Changes to a minibinder against the growth inhibitor PemK

The target was the growth inhibitor PemK from Rhodospirillales.

Target sequence: MPGFEVWDLLKVPFPYTNRPVRQHRPALVVRVVQSAGAPDLLWVLMVTSSSHRRWADDIDIDDFRAAGLPAPSMVRTAKIATIEAADAQRIGTLPAEHREAVMQVVAVLSSSLRDGCPPGQ

Starting binder sequence: SEEQKKEDKALIKSETLEQVAIQSNQYFRLFAAAKKAGNKEDLKKLKGFLKVHNEYLAKAAELFSNPKSTAADMIKEAKKYNAEAVAALD

Backbone model:
């Protein structure tokens, strides 16, 4: 099974619905959810053009071409979505220098936080 | 197997609850920032998002309490919510 990883940049159907669509938007993987009997899911943050008005907590992507993006972009952390992995296509990866900022804003859980350790230990 | 289906439902429920908590947290941070800045356009979009978010919470609660619901039912509602929520913030 092809795997996506946290920090992958994807193109995803937009609007993301149960109907076929022809438009895609960039999105950043912040969690991978795998199960044996259900479709694999991804938590993504939508990525948008830097030409749009900034919201609080938007995070610039400085080297957008190295990330696989066609234009100056920012991670819009307010736009969290769940998508099926089968509907996505990898286009790049988020540069390492931006990863801590994303984790801080959305409290992205690492695999170690999912090992059953309660919060506050 | 039936055990696998139960495990899949529990996983999707747990993931959904965690995502909802993160989204609620982000909403309140952005609402406070928009209110402090006096940004009426952003406040209007955030109120629209909150309506969609609350409608989804009610539907998810129905699915979580229904023993006949499946992980597929929960994923279908999450996809519908995602489309509506993203549109509300556009």
């Amino acid at each position: 099974m092809p795997g996506f990883e946290v920090w992958d940049l994807l193109k995803v159907p937009f609007p993301y619905t149960n109907r076929p669509v022809r438009q895609h938007r960039p999105a950043l993987v912040v969690r991978v959810v795998q199960s044996a009997g259900a479709p694999d899911l991804l938590w993504v943050l939508m990525v948008t053009s830097s030409s749009h008005r900034r919201w609080a907590d938007d995070i610039d992507i400085d080297d957008f071409r190295a990330a696989g993006l066609p234009a100056p972009s920012m991670v819009r952390t307010a736009k969290i979505a769940t998508i099926e992995a089968a509907d996505a296509q990898r286009i790049g990866t988020l540069p390492a220098e931006h990863r801590e900022a994303v984790m801080q804003v959305v409290a992205v859980l690492s695999s170690s936080l999912r090992d059953g350790c309660p919060p506050g230990q | 197997s039936e055990e696998q289906k139960k495990e899949d439902k529990a996983l999707i429920k747990s993931e959904t609850l965690e995502q909802v908590a993160i989204q609620s947290n982000q909403y309140f941070r952005l609402f406070a920032a928009a209110k402090k800045a006096g940004n009426k356009e952003d406040l209007k979009k955030l109120k629209g998002f909150l309506k969609v978010h609350n409608e989804y919470l009610a539907k998810a609660a129905e699915l979580f309490s229904n023993p006949k619901s499946t992980a597929a039912d929960m994923i279908k509602e999450a996809k519908k919510y995602n489309a509506e929520a993203v549109a509300a913030l556009d």

All structures and outcomes here are computed predictions, and none was measured in an experiment.

1. For binder isoleucine 75 to tryptophan, the predicted effect on binding was a decrease from the starting design, which remained the reference. Ile75, in the third helix, had rested against target Pro39 and Leu41. Tryptophan kept Leu41 and reached Tyr16, Thr82, Ile83 and Glu84, but the binder's first helix lost contacts with target Ser35, Ala36 and Gly37. The bulky ring may have shifted the whole binder.

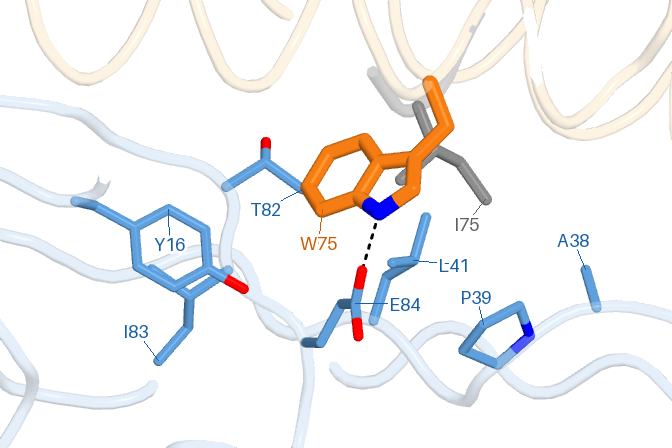
Isoleucine 75 to tryptophan near target Tyr16, Pro39, Leu41 and Glu84, with the old side chain gray, the new one orange and target residues blue. Each close-up shows one of several predicted models, with close polar atoms joined by dashes; the text goes by what most predictions agree on, which may be fewer bonds.

2. Leucine 11 to methionine, isoleucine 22 to valine and leucine 89 to alanine together were predicted to weaken binding greatly, leaving no reliable complex. In the reference, Leu11 lay against target Val33 and Ser35, Ile22 against Trp43, and Leu89 against Trp55 and Lys79. Shorter side chains may have left hydrophobic surface uncovered, but no single change could be blamed.

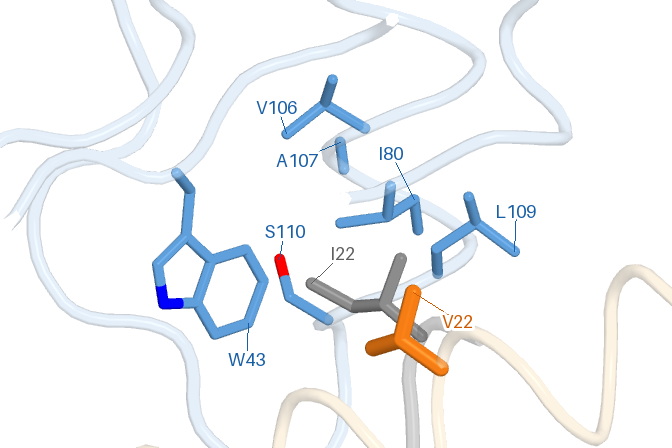
Isoleucine 22 to valine near target Trp43, Ile80 and Leu109.

3. The binder was changed by glutamate 18 to glutamine, lysine 79 to leucine and aspartate 90 to glutamate. What followed for predicted binding was severe impairment, with no dependable placement on the target. All had formed salt bridges: Glu18 with target Arg31 and Arg114, binder Lys79 with target Glu84, and Asp90 with target Arg25 and Lys79. The mutant removed charges and lengthened the terminal acid, and these effects could not be separated.

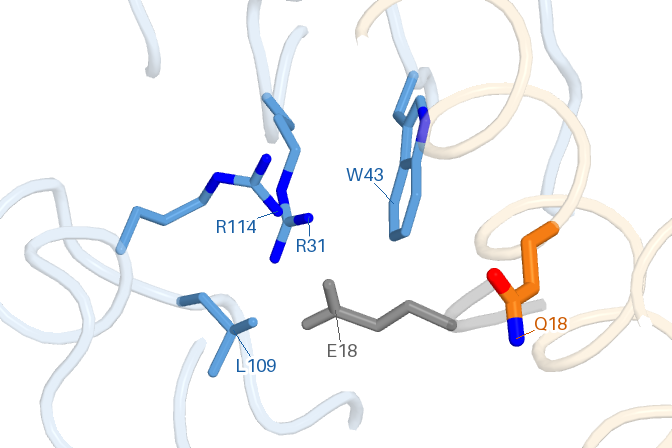
Glutamate 18 to glutamine, overlaid on the reference pose, near target Arg31, Trp43 and Arg114.

4. Predicted binding with leucine 89 to arginine worsened sharply, and the mutant could not be placed with confidence. Leu89, at the end of the third helix, had nestled against target Trp55 and Lys79. Arginine probably suited this site poorly because it replaced a compact hydrophobic group with a long, positive one beside a target lysine.

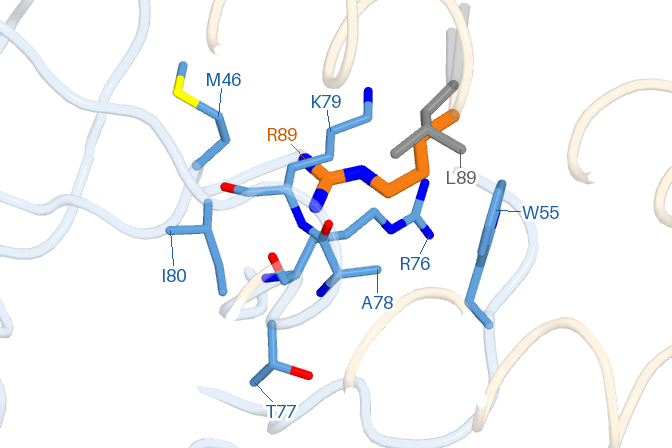
Leucine 89 to arginine, overlaid on the reference pose, near target Trp55 and Lys79.

5. For glutamate 15 to valine, glutamine 23 to leucine and asparagine 82 to aspartate, the combined prediction was a decrease in binding. Val15 still touched target Val33 and Trp43, without the salt bridge to Arg31. Leu23 stayed against target Ile80 but lost the hydrogen bond to its backbone, and binder Gln19 lost contact with Ile80. Asp82 still hydrogen-bonded to target Thr82, though it brought a charge to the edge of a strand. Any of the changes might have carried the cost.

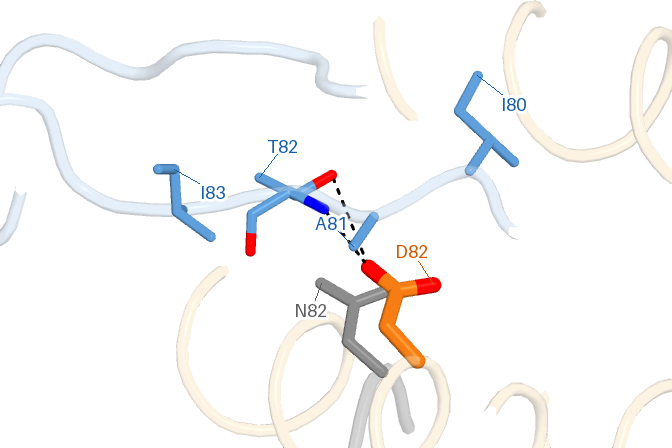
Asparagine 82 to aspartate near target Ile80, Ala81 and Thr82.

6. Leucine 11 to glutamine, glutamine 26 to arginine and lysine 76 to glutamate were predicted to weaken binding greatly, and no trustworthy complex emerged. Leu11 had covered target Val33 and Ser35, Gln26 had hydrogen-bonded to target Thr77, and Lys76 had made no lasting contact. Lost hydrophobic packing or altered charge could have been responsible.

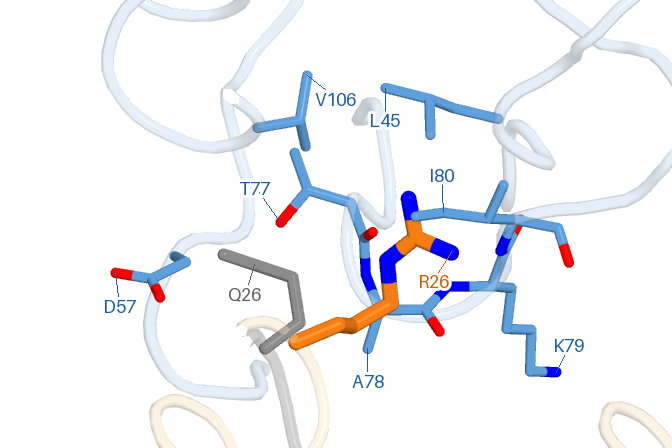
Glutamine 26 to arginine, overlaid on the reference pose, near target Asp57, Thr77 and Ala78.

7. The binder was changed by lysine 79 to isoleucine. The result was a large impairment of predicted binding, with the binder's position left uncertain. This third-helix lysine had lain along target Tyr16 and Glu84 and formed a salt bridge with the latter. Isoleucine, like the leucine in mutant 3, offered neither the reach nor the charge, suggesting that nonpolar contact alone was insufficient here.

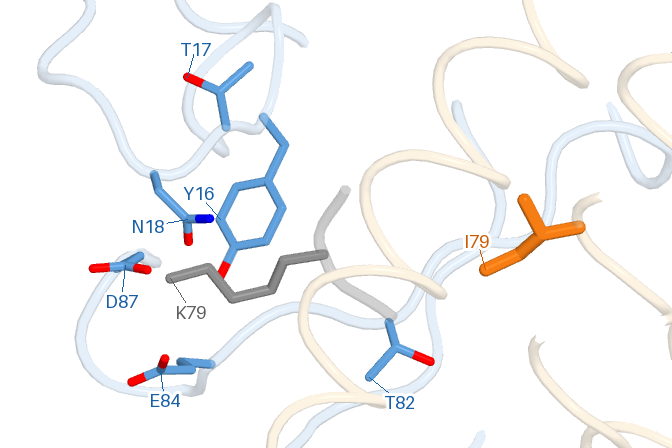
Lysine 79 to isoleucine, overlaid on the reference pose, near target Tyr16 and Glu84.

8. Predicted binding with leucine 30 to lysine worsened greatly, with no credible bound arrangement. Leu30, in the first helix, had sat against target Trp55, Ala56 and Ala78. That nonpolar patch offered little to compensate a charged amino group, which may explain the loss.

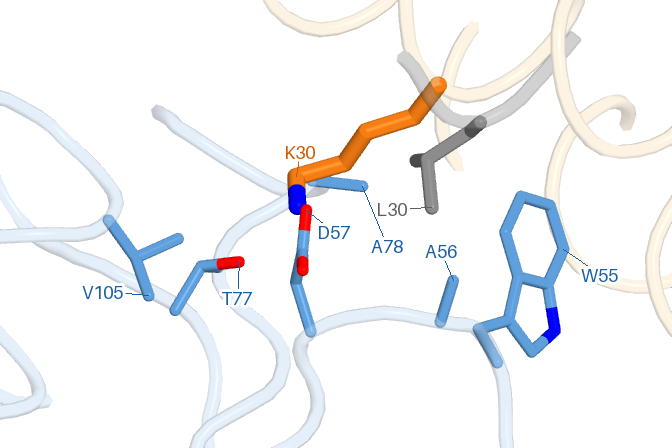
Leucine 30 to lysine, overlaid on the reference pose, near target Trp55, Ala56 and Ala78.

9. For glutamine 19 to methionine, the predicted effect on binding was an increase, and this mutant became the reference. Gln19, in the first helix, had touched target Trp43 and Ile80 and hydrogen-bonded to Thr82. Methionine kept the packing and gave up the hydrogen bond, while binder Leu30 lost contact with target Ala56. A flexible, nonpolar side chain apparently suited the tryptophan and isoleucine better than an amide did.

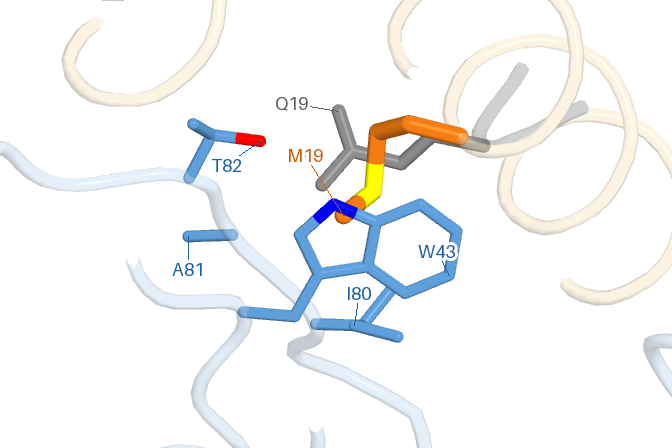
Glutamine 19 to methionine near target Trp43, Ile80 and Thr82.

10. Asparagine 82 to methionine in the binder was predicted to weaken binding and was not kept. Asn82 had touched target Ala81 and Thr82 and hydrogen-bonded to the Thr82 backbone. Methionine touched Ile80 and Ala81 without that bond, and binder Ile75 lost contact with target Glu84. Unlike position 19, this site seemed to need a polar partner for the target's backbone.

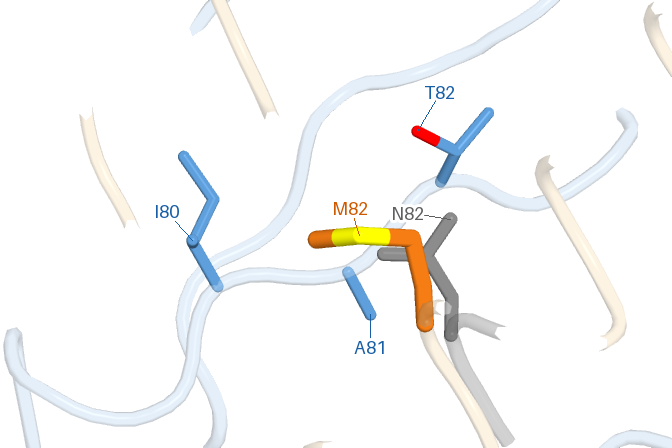
Asparagine 82 to methionine near target Ile80, Ala81 and Thr82.

11. The binder was changed by aspartate 8 to asparagine, leucine 89 to methionine and aspartate 90 to proline. Predicted binding suffered severe impairment, and no reliable complex formed. Asp8 had hydrogen-bonded to the backbone of target Ala36, Gly37 and Ala38. Leu89 had covered target Trp55, and proline could not reproduce the salt bridges of Asp90 with target Arg25 and Lys79. Both ends of the binder were altered, so the cause remained unresolved.

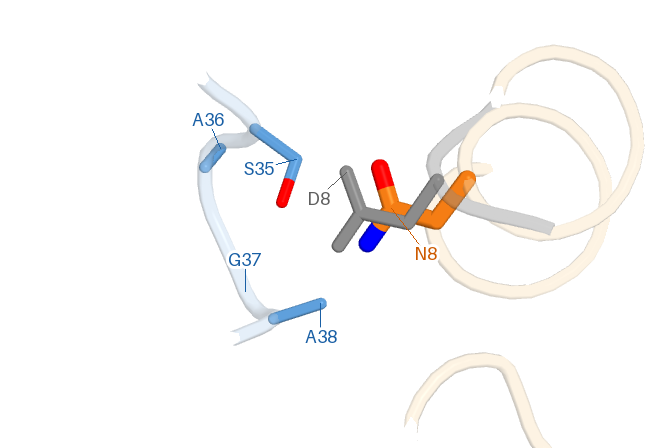
Aspartate 8 to asparagine, overlaid on the reference pose, near target Ala36, Gly37 and Ala38.

12. Predicted binding with aspartate 8 to leucine worsened sharply, again without a dependable placement. Asp8, early in the first helix, had engaged the backbone of the target loop from Ala36 to Ala38. A carboxylate readily accepts hydrogen bonds from backbone amides, whereas a leucine side chain cannot, so the change probably removed an anchor.

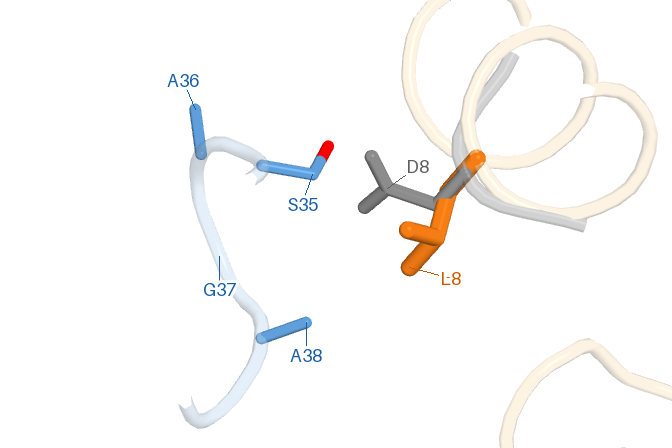
Aspartate 8 to leucine near target Ser35, Ala36, Gly37 and Ala38.

13. For glutamate 15 to valine alone, the predicted effect on binding was a large increase, and the mutant became the reference. Valine gave up the salt bridge to target Arg31 but stayed against Val33 and Trp43, a surface probably better matched by a small hydrophobic group. Binder Glu18 and Asn82 gained hydrogen bonds to target Ser112 and Thr82, respectively, and binder Ala78 met Thr82. Binder Gln23 lost its packing on target Ile80, and Asp8 its bond to Ala38. The loss in mutant 5 thus probably came from its other changes, although that mutant also lacked Met19.

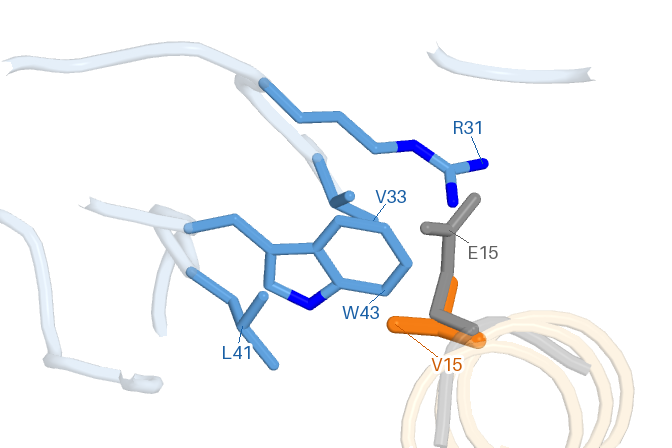
Glutamate 15 to valine near target Arg31, Val33 and Trp43.

14. Lysine 79 to isoleucine, now in the binder carrying Val15 and Met19, was predicted to weaken binding greatly and gave no confident placement. In this reference the lysine lay along target Thr82, Ile83 and Glu84 and formed salt bridges with Glu84 and Asp87. Gains in the first helix evidently did not make this positive charge dispensable.

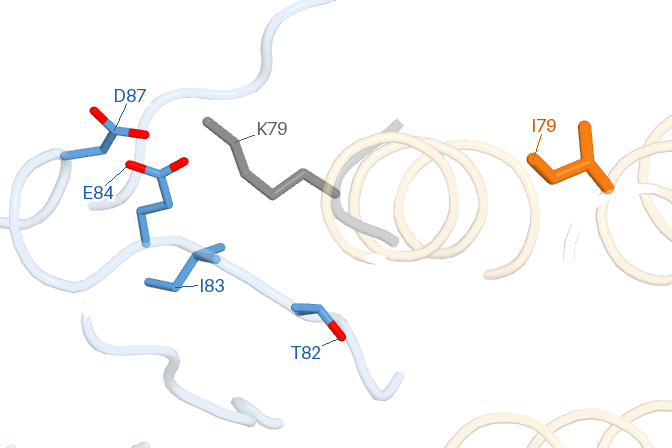
Lysine 79 to isoleucine, overlaid on the reference pose, near target Thr82, Glu84 and Asp87.

15. The binder was changed by alanine 83 to arginine. What followed for predicted binding was impairment. Ala83, in the third helix, had only grazed target Phe14, while arginine leaned on Pro15 without finding a charged partner. Binder Asp8 shifted from target Ser35 and Ala36 toward Ala38, binder Glu18 lost its hydrogen bond to target Ser110, and binder Ala21 met target Leu113. These mixed shifts did not clearly explain the decline.

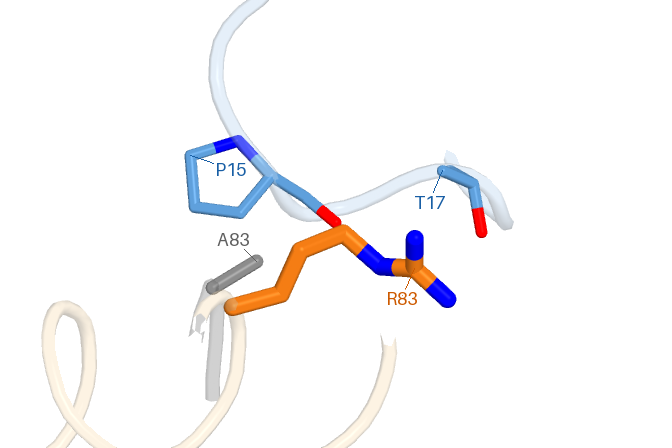
Alanine 83 to arginine near target Pro15 and Thr17.

16. Predicted binding with glutamate 18 to glutamine held about level, and the reference was unchanged. Glutamine stayed against target Trp43 and replaced the salt bridge to Arg31 with a hydrogen bond. Bonds to target Ser110 and Ser112 disappeared, as did the contact of binder Ile22 with Ser110. The charge therefore seemed unnecessary, making the changes at positions 79 and 90 the likelier causes in mutant 3.

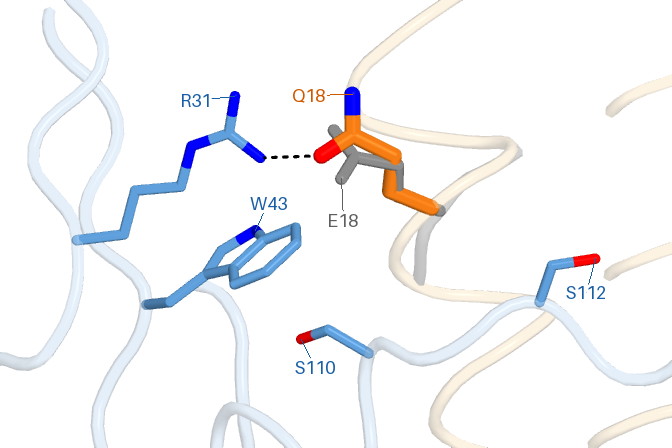
Glutamate 18 to glutamine near target Arg31, Trp43, Ser110 and Ser112.

17. For glutamate 18 to asparagine, glutamine 26 to isoleucine and alanine 87 to leucine, the combined prediction was an increase in binding, and all were kept. Asn18 retained only the contact with target Trp43. Ile26 lost hydrogen bonds to the backbone of target Thr77 and Ala78 but still lay against Ala78 and Leu109. Leu87 covered target Phe14 and Pro15, where alanine had scarcely reached Phe14. Binder Asn25 also met target Leu109, while binder Ile75 lost contact with target Pro39 and Glu84, and binder Lys79 lost its bridge to Asp87. Better hydrophobic coverage may have outweighed these losses, but no change could be credited individually.

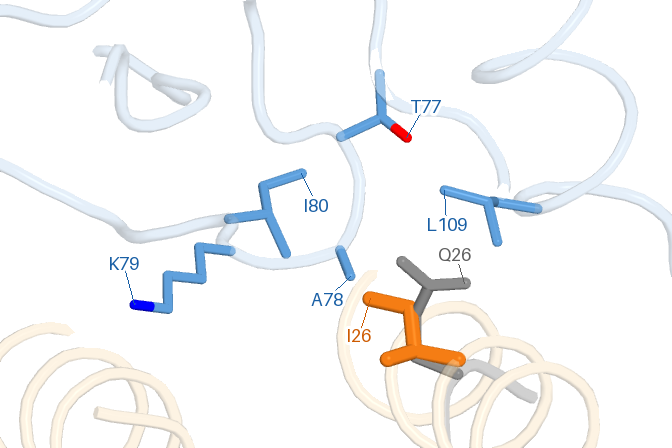
Glutamine 26 to isoleucine near target Thr77, Ala78 and Leu109.

Mutant 17 was the best design overall. It differed from the start by Val15, Asn18, Met19, Ile26 and Leu87, and was predicted to bind far better, with a confidently modelled interface.

Final binder sequence: SEEQKKEDKALIKSVTLNMVAIQSNIYFRLFAAAKKAGNKEDLKKLKGFLKVHNEYLAKAAELFSNPKSTAADMIKEAKKYNAEAVLALD

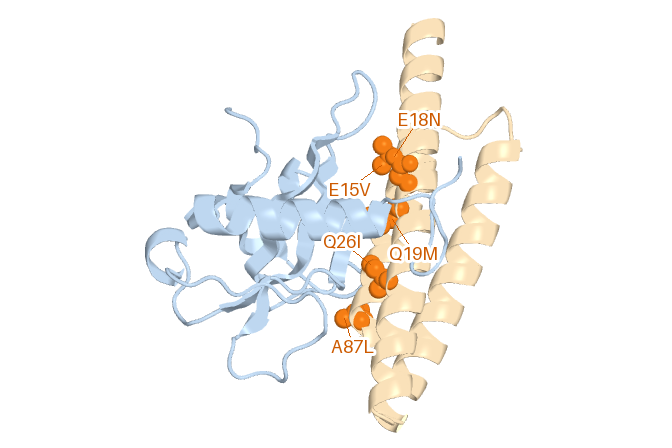
The whole final complex, with the target pale blue, the binder pale orange and side chains that differ from the start as orange spheres.

Against PemK, the predictions favored nonpolar side chains over target Val33, Trp43 and Ile80: valine at binder position 15 and methionine at 19, flanked by Leu11 and Ile22. They also favored leucines at 30 and 89 against target Trp55. Ile26 beside target Leu109 and Leu87 beside Phe14 and Pro15 were supported only as part of a combination, and position 18 did not need a charge.

The polar side chains worth keeping were binder Asp8 for the target's Ala36 loop, Lys79 for target Glu84, and Asn82 for the Thr82 backbone. Binder Asp90, paired with target Arg25 and Lys79, may belong with them but was never changed alone. The predictions disfavored nonpolar replacements at binder positions 8, 79 and 82, positive charges at 30, 83 and 89, and the bulk of tryptophan at 75.